# Side-chain chemistry at a helical site on a flavin reductase-like protein

A protein surface that mixes small hydrophobic residues with carboxylates poses two problems at once. A binder must cover the nonpolar patches closely enough to displace water, yet leave each charged group either solvated or paired. The site considered here, on a flavin reductase like domain-containing protein from Actinomycetaceae, is a largely helical surface of this kind. All structures and binding effects described below are predicted by computation, and none has been measured.

Target sequence: MEFTSIPTDKWEWHPSPLPSQITLVTSRGADGALDLAPKSCLAVMAFDPLTVGFACNRGHTTYQNIVRTGEFVVNVLPEGLAPLAWAIIAFQGQERIDASGLTFLESKRVAVPRIAECTAHLECEFDDAVAFESGEAFVYGRVLAADILSEAVGAGERGYRLLDPCFYLDGGWAGMGAAKRPEA

Starting minibinder sequence: GFTEEKANRIMERFMKVFEARMYRMLEDALENPDDGETPEEIVERQKKKFEKNKKKFDKYFEAFFKYFKKKQ

The predicted pose of the binder on its target:
């Protein structure tokens, strides 16, 4: 097996070895205005309490809303909606909400709505952010409530196909393959 | 669960909002031209923006509908 060096001063390599989960993050402005943003790089940071984070540009409305209001929802993006997620990036604010055609549902623990067309929802309380000189931050929060598409519960491997998470890769997206678990 | 009918409605809503935005951008550009820019140059510039974005969105919605066909 032979290997090729990859530049590290700006990550633009294809094929990328670093897929990361895409979600739709909802938040509200201090005035109550709803914001919707596709975000990549969702990660679990801790398990008790469940804590999740994602990469966000500090100049984006999403970041400002979360820092100011302390609340957000992570909506798990099914692969079938990835093309819509890419399309709506062309808009901002209320135009993006209108262009999305998505359905917003009241949450249990936060004032930020969930997206009905997403397959799982994490209602989060902002904890903190780690800022980088590039202007990015890793934003994280504690999960106060979570739900999942009911059909996926107890469905074994089919449940993962029903959740249908998708991953950022090389300026596009990839779906999840067959889910496998170790035996003993 | 998406129906093909819901997917069509989402695409139609999206394109309506896109067209409305492009119209407003044209109006704004005509009211606030770049230095030395003629109205004809403004219209041509905005036409190119519209065509570029529409081509991109058409590709996204092609992928959108192909996904639903694969689930058949």
């Amino acid at each position: 097996m032979e290997f090729t060096s990859i530049p590290t001063d700006k990550w633009e390599w294809h094929p990328s070895p670093l897929p990361s989960q895409i979600t739709l993050v909802t938040s509200r402005g201090a005035d109550g205005a709803l914001d919707l943003a596709p975000k990549s790089c969702l990660a679990v940071m801790a398990f008790d309490p469940l804590t999740v984070g994602f990469a966000c540009n500090r100049g984006h409305t999403t970041y400002q809303n979360i820092v100011r209001t302390g609340e957000f929802v992570v909506n798990v993006l099914p692969e079938g909606l990835a093309p819509l997620a890419w399309a709506i990036i062309a808009f901002q604010g209320q135009e993006r909400i209108d262009a999305s055609g998505l359905t917003f549902l009241e949450s249990k623990r936060v004032a930020v709505p969930r997206i009905a067309e997403c397959t799982a929802h994490l209602e989060c309380e902002f904890d903190d952010a780690v800022a980088f000189e590039s202007g990015e931050a890793f934003v994280y929060g504690r999960v106060l409530a979570a739900d999942i598409l009911s059909e996926a519960v107890g469905a074994g491997e089919r449940g993962y196909r029903l959740l249908d998470p998708c991953f950022y890769l090389d300026g596009g997206w990839a779906g999840m393959g067959a889910a496998k678990r170790p035996e003993a | 669960g998406f129906t093909e009918e819901k997917a069509n409605r989402i695409m139609e809503r999206f394109m309506k909002v896109f067209e409305a935005r492009m119209y407003r951008m044209l109006e704004d550009a005509l009211e606030n031209p770049d230095d030395g820019e003629t109205p004809e140059e403004i219209v041509e510039r905005q036409k190119k923006k519209f065509e570029k974005n529409k081509k991109k969105f058409d590709k996204y919605f092609e992928a959108f509908f192909k996904y639903f066909k694969k689930k058949q």

The binder has 72 residues, so every higher residue number below belongs to the target. On its first helix, Ile10, Phe14 and Val17 together cover target Leu84, Ala87, Ile88, Phe91 and Ala99, while Arg21 and Arg24 pair with Glu95. On its second, Phe57, Tyr60, Phe64 and Tyr67 follow the target from Ala90 back to Glu79. A script chooses the mutations, and each variant is built from and compared with the running best, initially the starting design. Mutations carry forward only when their variant becomes the running best.

## The nonpolar faces of the two helices

Mutating isoleucine 10 to alanine and valine 17 to leucine gives a variant that ranks far lower than the start. Ile10 originally rests on target Leu84, and Val17 on Phe91, Asp98 and Ala99, but the variant cannot be placed reliably. Alanine may leave a cavity, or leucine may crowd its neighbours.

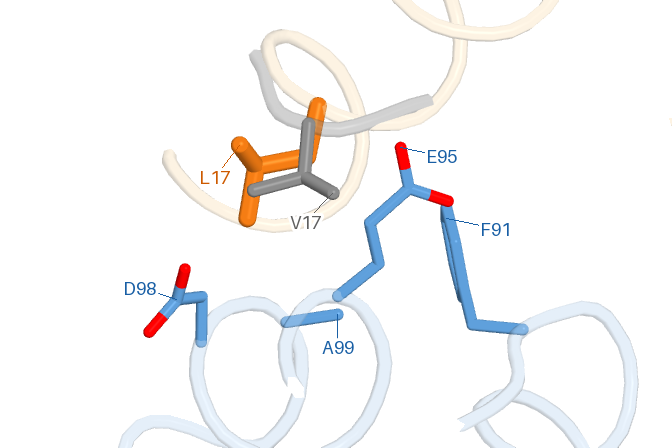
Valine 17 to leucine beside target Phe91, Glu95, Asp98 and Ala99, with the old side chain gray, the new one orange and target residues blue. The close-ups each come from a single predicted structure, whose polar contacts are dashed; some don't hold up in repeat predictions, and the text doesn't count them.

With alanine 63 to methionine and phenylalanine 68 to tyrosine, computed binding goes up, and this variant becomes the running best. Met63 lies against target Pro83 and Trp173, which alanine hardly reaches, and Tyr68 brushes Gly80 and Leu81, where phenylalanine has no steady contact. Binder Tyr60 also gains contact with Pro83, and Phe61 with Leu84. A flexible thioether plausibly suits the proline and indole rings, although either mutation could supply the gain.

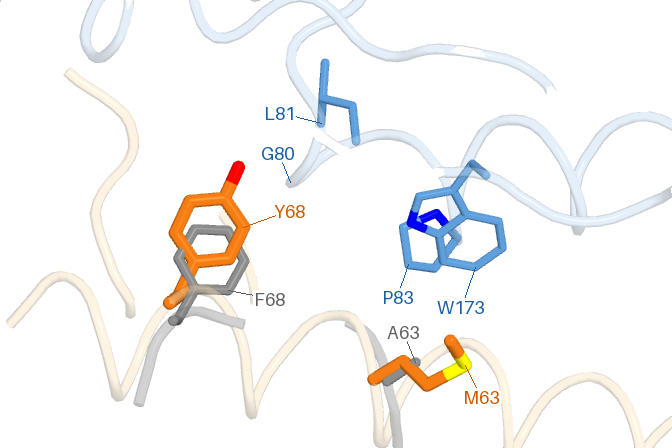
Alanine 63 to methionine and phenylalanine 68 to tyrosine, with target Gly80, Leu81, Pro83 and Trp173.

## The rim of the site and the binder's N-terminal loop

The variant carrying arginine 13 to histidine and tyrosine 67 to asparagine is expected to be a much weaker binder. In the running best, Arg13 lies against target Gly101, while Tyr67 covers Glu79 and Gly80 and hydrogen-bonds to Asp164. No dependable complex emerges after mutation, perhaps because asparagine is too short to do both of the tyrosine's jobs.

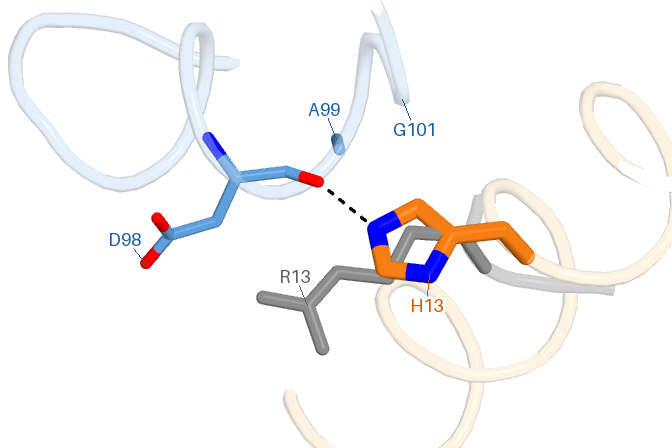
Arginine 13 to histidine near target Asp98, Ala99 and Gly101.

Changing phenylalanine 2 to leucine and phenylalanine 18 to leucine yields a variant that scores below the running best. Leu2 only grazes target Leu81 and Glu117, which the ring covers, and the recently gained contacts of binder Tyr60 and Phe61 disappear. Leu18 meets target Phe91 more fully than Phe18 does, but apparently cannot compensate.

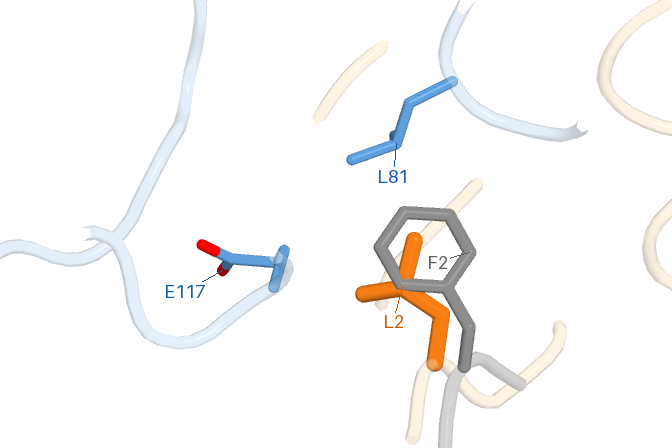
Phenylalanine 2 to leucine beside target Leu81 and Glu117.

Computed binding goes down sharply with arginine 21 to threonine and phenylalanine 57 to alanine. Arg21 hydrogen-bonds to the backbone of target Ala90 and lies along Phe91 and Glu95, while Phe57 covers Ala87 and Ala90. Shortening both probably strips the support around Ala90, and the variant has no well-defined placement.

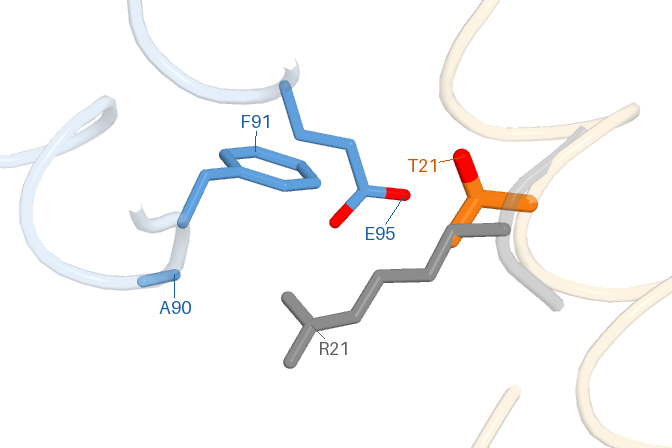
Arginine 21 to threonine, superimposed on the earlier design's pose, with target Ala90, Phe91 and Glu95.

## Along the target surface from Pro83 to Phe91

Phenylalanine 2 to leucine, now paired with tyrosine 60 to phenylalanine, ranks far lower. Leu2 again makes only glancing contact. Tyr60 spans target Pro83, Trp86 and Ala87, whereas Phe60 keeps only Ala87, and binder Phe61 leaves Leu84. The drop exceeds that of the earlier Leu2 variant, suggesting that the hydroxyl helps seat the ring, though the two variants also differ at position 18.

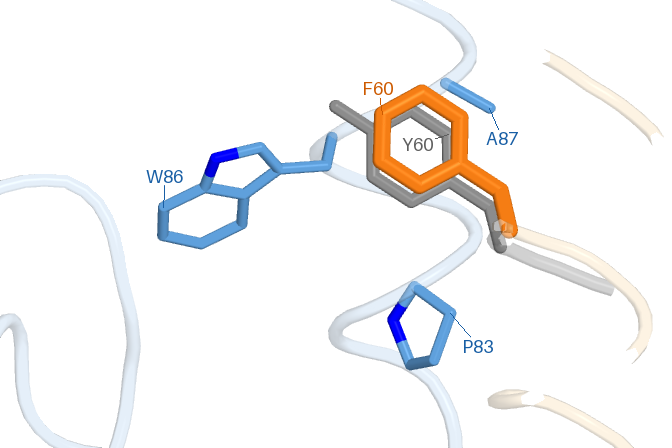
Tyrosine 60 to phenylalanine with target Pro83, Trp86 and Ala87.

A variant combining phenylalanine 2 to isoleucine with isoleucine 10 to tyrosine scores far below the running best. Phe2 ordinarily meets target Leu81 and Glu117, and Ile10 meets Leu84, but the new complex is too uncertain to assign contacts. Together with the alanine variant, this hints that position 10 needs an intermediate size, although neither change occurs alone.

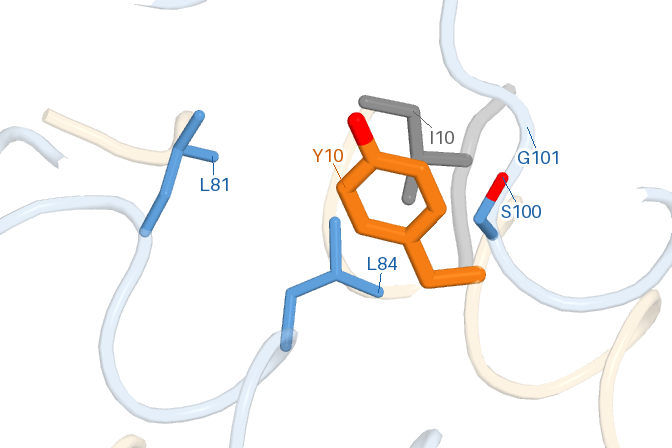
Isoleucine 10 to tyrosine among target Leu81, Leu84, Ser100 and Gly101.

Mutating phenylalanine 18 to isoleucine and phenylalanine 57 to valine is expected to give a much weaker binder. Phe18 only skims target Phe91, whereas Phe57 covers Ala87 and Ala90. The variant finds no convincing position, possibly because valine cannot reach these small alanines, or because two β-branched residues destabilize the binder's helices.

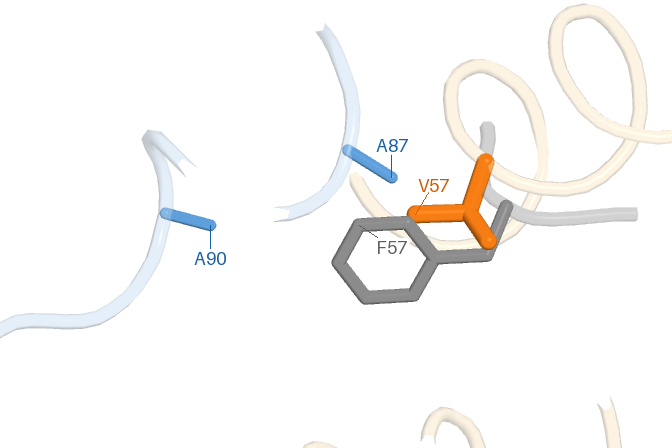
Phenylalanine 57 to valine opposite target Ala87 and Ala90.

With arginine 21 to lysine and lysine 71 to arginine, computed binding is essentially unchanged, and the running best stands. Lys21 keeps contact with target Phe91 and forms a salt bridge with Glu95, but lacks the hydrogen bond to Ala90. Arg71 turns a marginal contact with Asp164 into a salt bridge, while binder Tyr60 loses Pro83. These gains and losses may cancel.

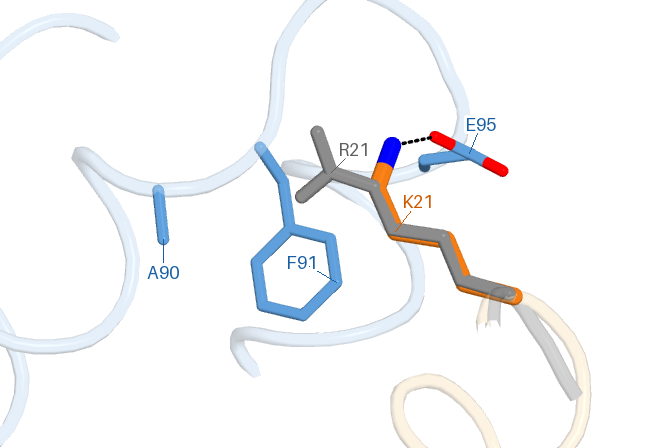
Arginine 21 to lysine beside target Ala90, Phe91 and Glu95.

The single mutation phenylalanine 14 to leucine ranks far lower. Phe14 touches target Ala87, Ile88, Phe91 and Ala99, and with leucine no reliable binding mode is predicted. Hydrophobicity alone therefore seems insufficient, and the broad, flat ring is probably needed to bridge these residues.

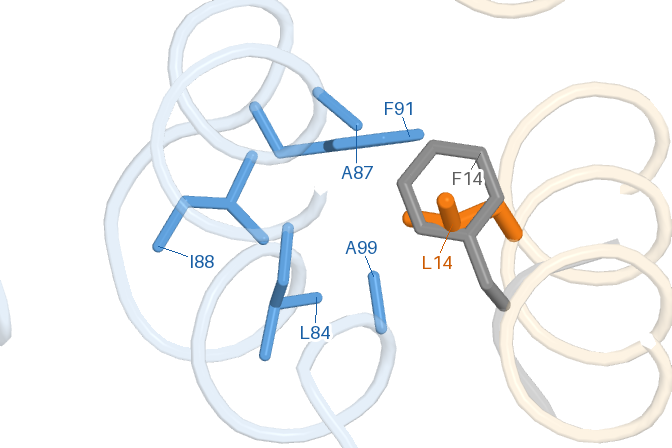
Phenylalanine 14 to leucine amid target Leu84, Ala87, Ile88, Phe91 and Ala99.

## The patches around target Asp98 and Pro83

Computed binding goes down steeply with arginine 13 to leucine and phenylalanine 64 to leucine. Beforehand, Arg13 meets target Gly101 and Phe64 covers Gly80, Leu81 and Pro83; afterwards, the binder's position is uncertain. Leucine offers no side-chain hydrogen bond at 13 and less reach at 64, and either could matter.

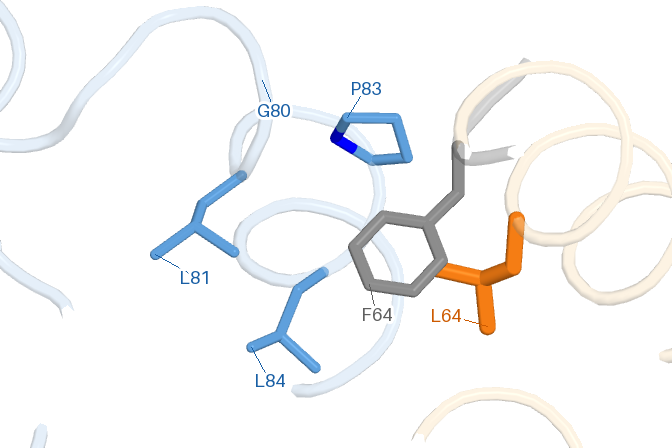
Phenylalanine 64 to leucine with target Gly80, Leu81, Pro83 and Leu84.

Arginine 13 to asparagine, on its own, scores above the running best and is carried forward. Contact with target Gly101 gives way to a hydrogen bond to the backbone of Asp98, and binder Arg21 regains its salt bridge with Glu95. A short amide appears to suit this exposed backbone better than a long, mobile cation, despite the nearby acids.

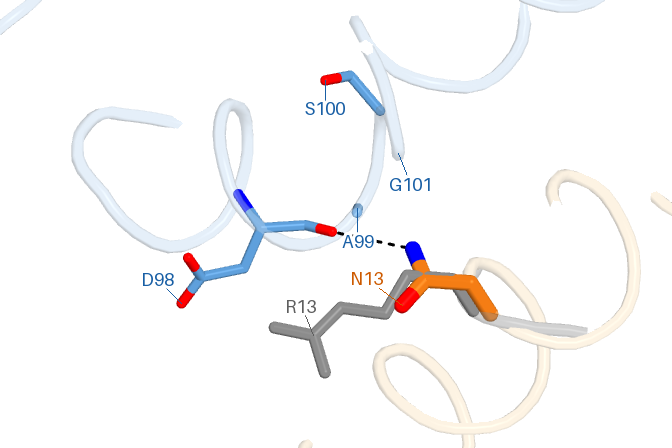
Arginine 13 to asparagine beside target Asp98, Ala99, Ser100 and Gly101.

The variant with valine 17 to threonine and arginine 21 to tyrosine ranks far lower than this running best. Val17 sits against target Asp98 and Ala99, and Arg21 engages Ala90, Phe91 and Glu95. No trustworthy structure shows what replaces these contacts, but threonine may bury an unpaired hydroxyl, and tyrosine cannot form the salt bridge.

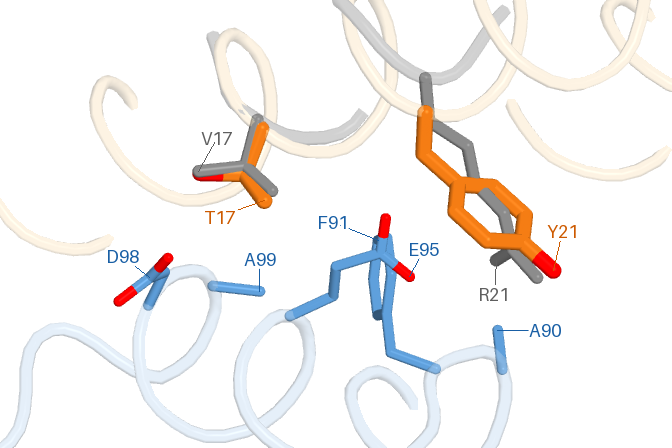
Valine 17 to threonine and arginine 21 to tyrosine, with target Ala90, Phe91, Glu95, Asp98 and Ala99.

Valine 17 to asparagine with phenylalanine 18 to histidine is expected to make a far weaker binder. The mutations put polar groups where Val17 meets target Asp98 and Ala99 and where Phe18 now leans on Phe91, and the predicted complex becomes ill-defined. The cost of desolvating those groups is a plausible cause.

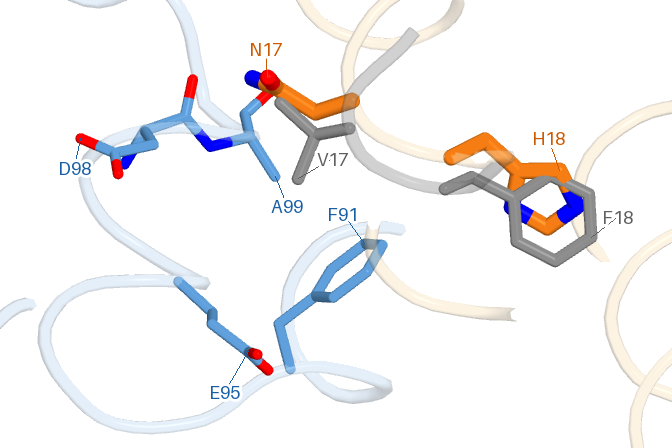
Valine 17 to asparagine and phenylalanine 18 to histidine, with target Phe91, Glu95, Asp98 and Ala99.

Pairing lysine 6 to arginine with phenylalanine 64 to methionine gives a variant that ranks higher and becomes the running best. Arg6 stays against target Glu117 without lysine's salt bridge, and Met64 keeps Pro83 but gives up Leu81. The contacts do not explain the gain, and neither mutation can be credited separately.

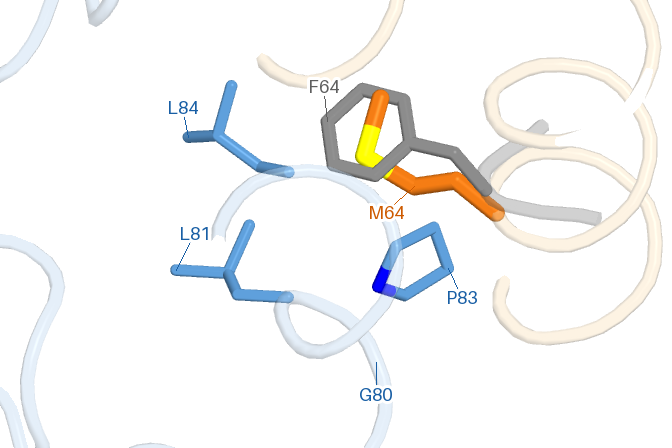
Phenylalanine 64 to methionine near target Gly80, Leu81, Pro83 and Leu84.

With tyrosine 60 to aspartate and lysine 71 to arginine, computed binding goes down. Asp60 scarcely reaches target Pro83 and Ala87 and loses Trp86, and a carboxylate probably suits this nonpolar patch poorly. Arg71 lacks the salt bridge that Lys71 now makes with Asp164, although arginine forms one in an earlier variant. Binder Phe61 gains contact with Ala87, while Arg6 loses Glu117.

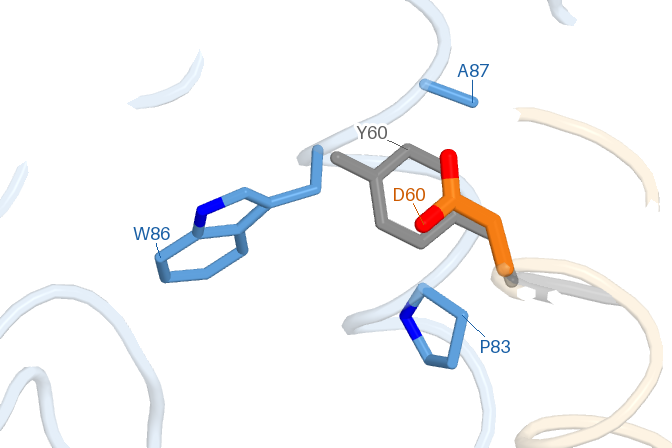
Tyrosine 60 to aspartate opposite target Pro83, Trp86 and Ala87.

## The interface as a whole

The best design overall ranks far higher than the start and has a confidently predicted interface. It carries lysine 6 to arginine, arginine 13 to asparagine, alanine 63 to methionine, phenylalanine 64 to methionine and phenylalanine 68 to tyrosine.

Final sequence: GFTEERANRIMENFMKVFEARMYRMLEDALENPDDGETPEEIVERQKKKFEKNKKKFDKYFEMMFKYYKKKQ

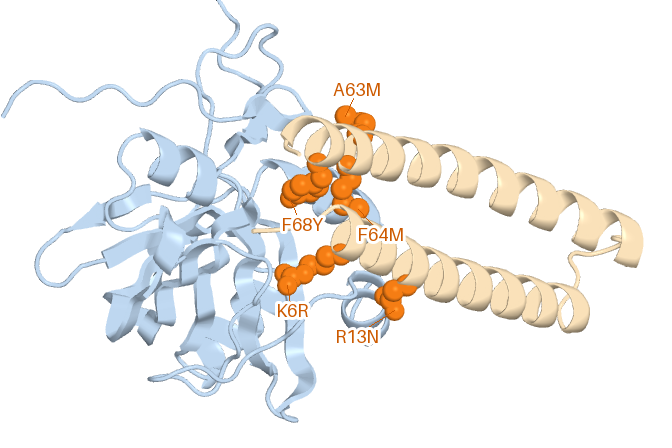
The final complex, with the target pale blue, the binder pale orange and side chains that differ from the start as orange spheres.

The predictions most clearly favor two binder residues, each supported by a single mutation: phenylalanine at 14, bridging target Ala87, Ile88, Phe91 and Ala99, and asparagine at 13, which in the final design hydrogen-bonds to the backbones of Asp98 and Ala99.

The remaining preferences rest on paired mutations and are less certain. The predictions favor aliphatic Ile10 and Val17 flanking Phe14, aromatic rings at 2, 18 and 57, and tyrosines at 60 and 67. They also favor a long cation at 21, facing target Glu95. Methionines at 63 and 64, against target Trp173 and Pro83, are favored in company with Tyr68 and Arg6. The changes to avoid, on this computed evidence, are shrinking the rings at 2, 14, 57, 60 or 67, resizing the side chains at 10 or 17, placing polar groups at 17 or 18, and removing the charge at 21.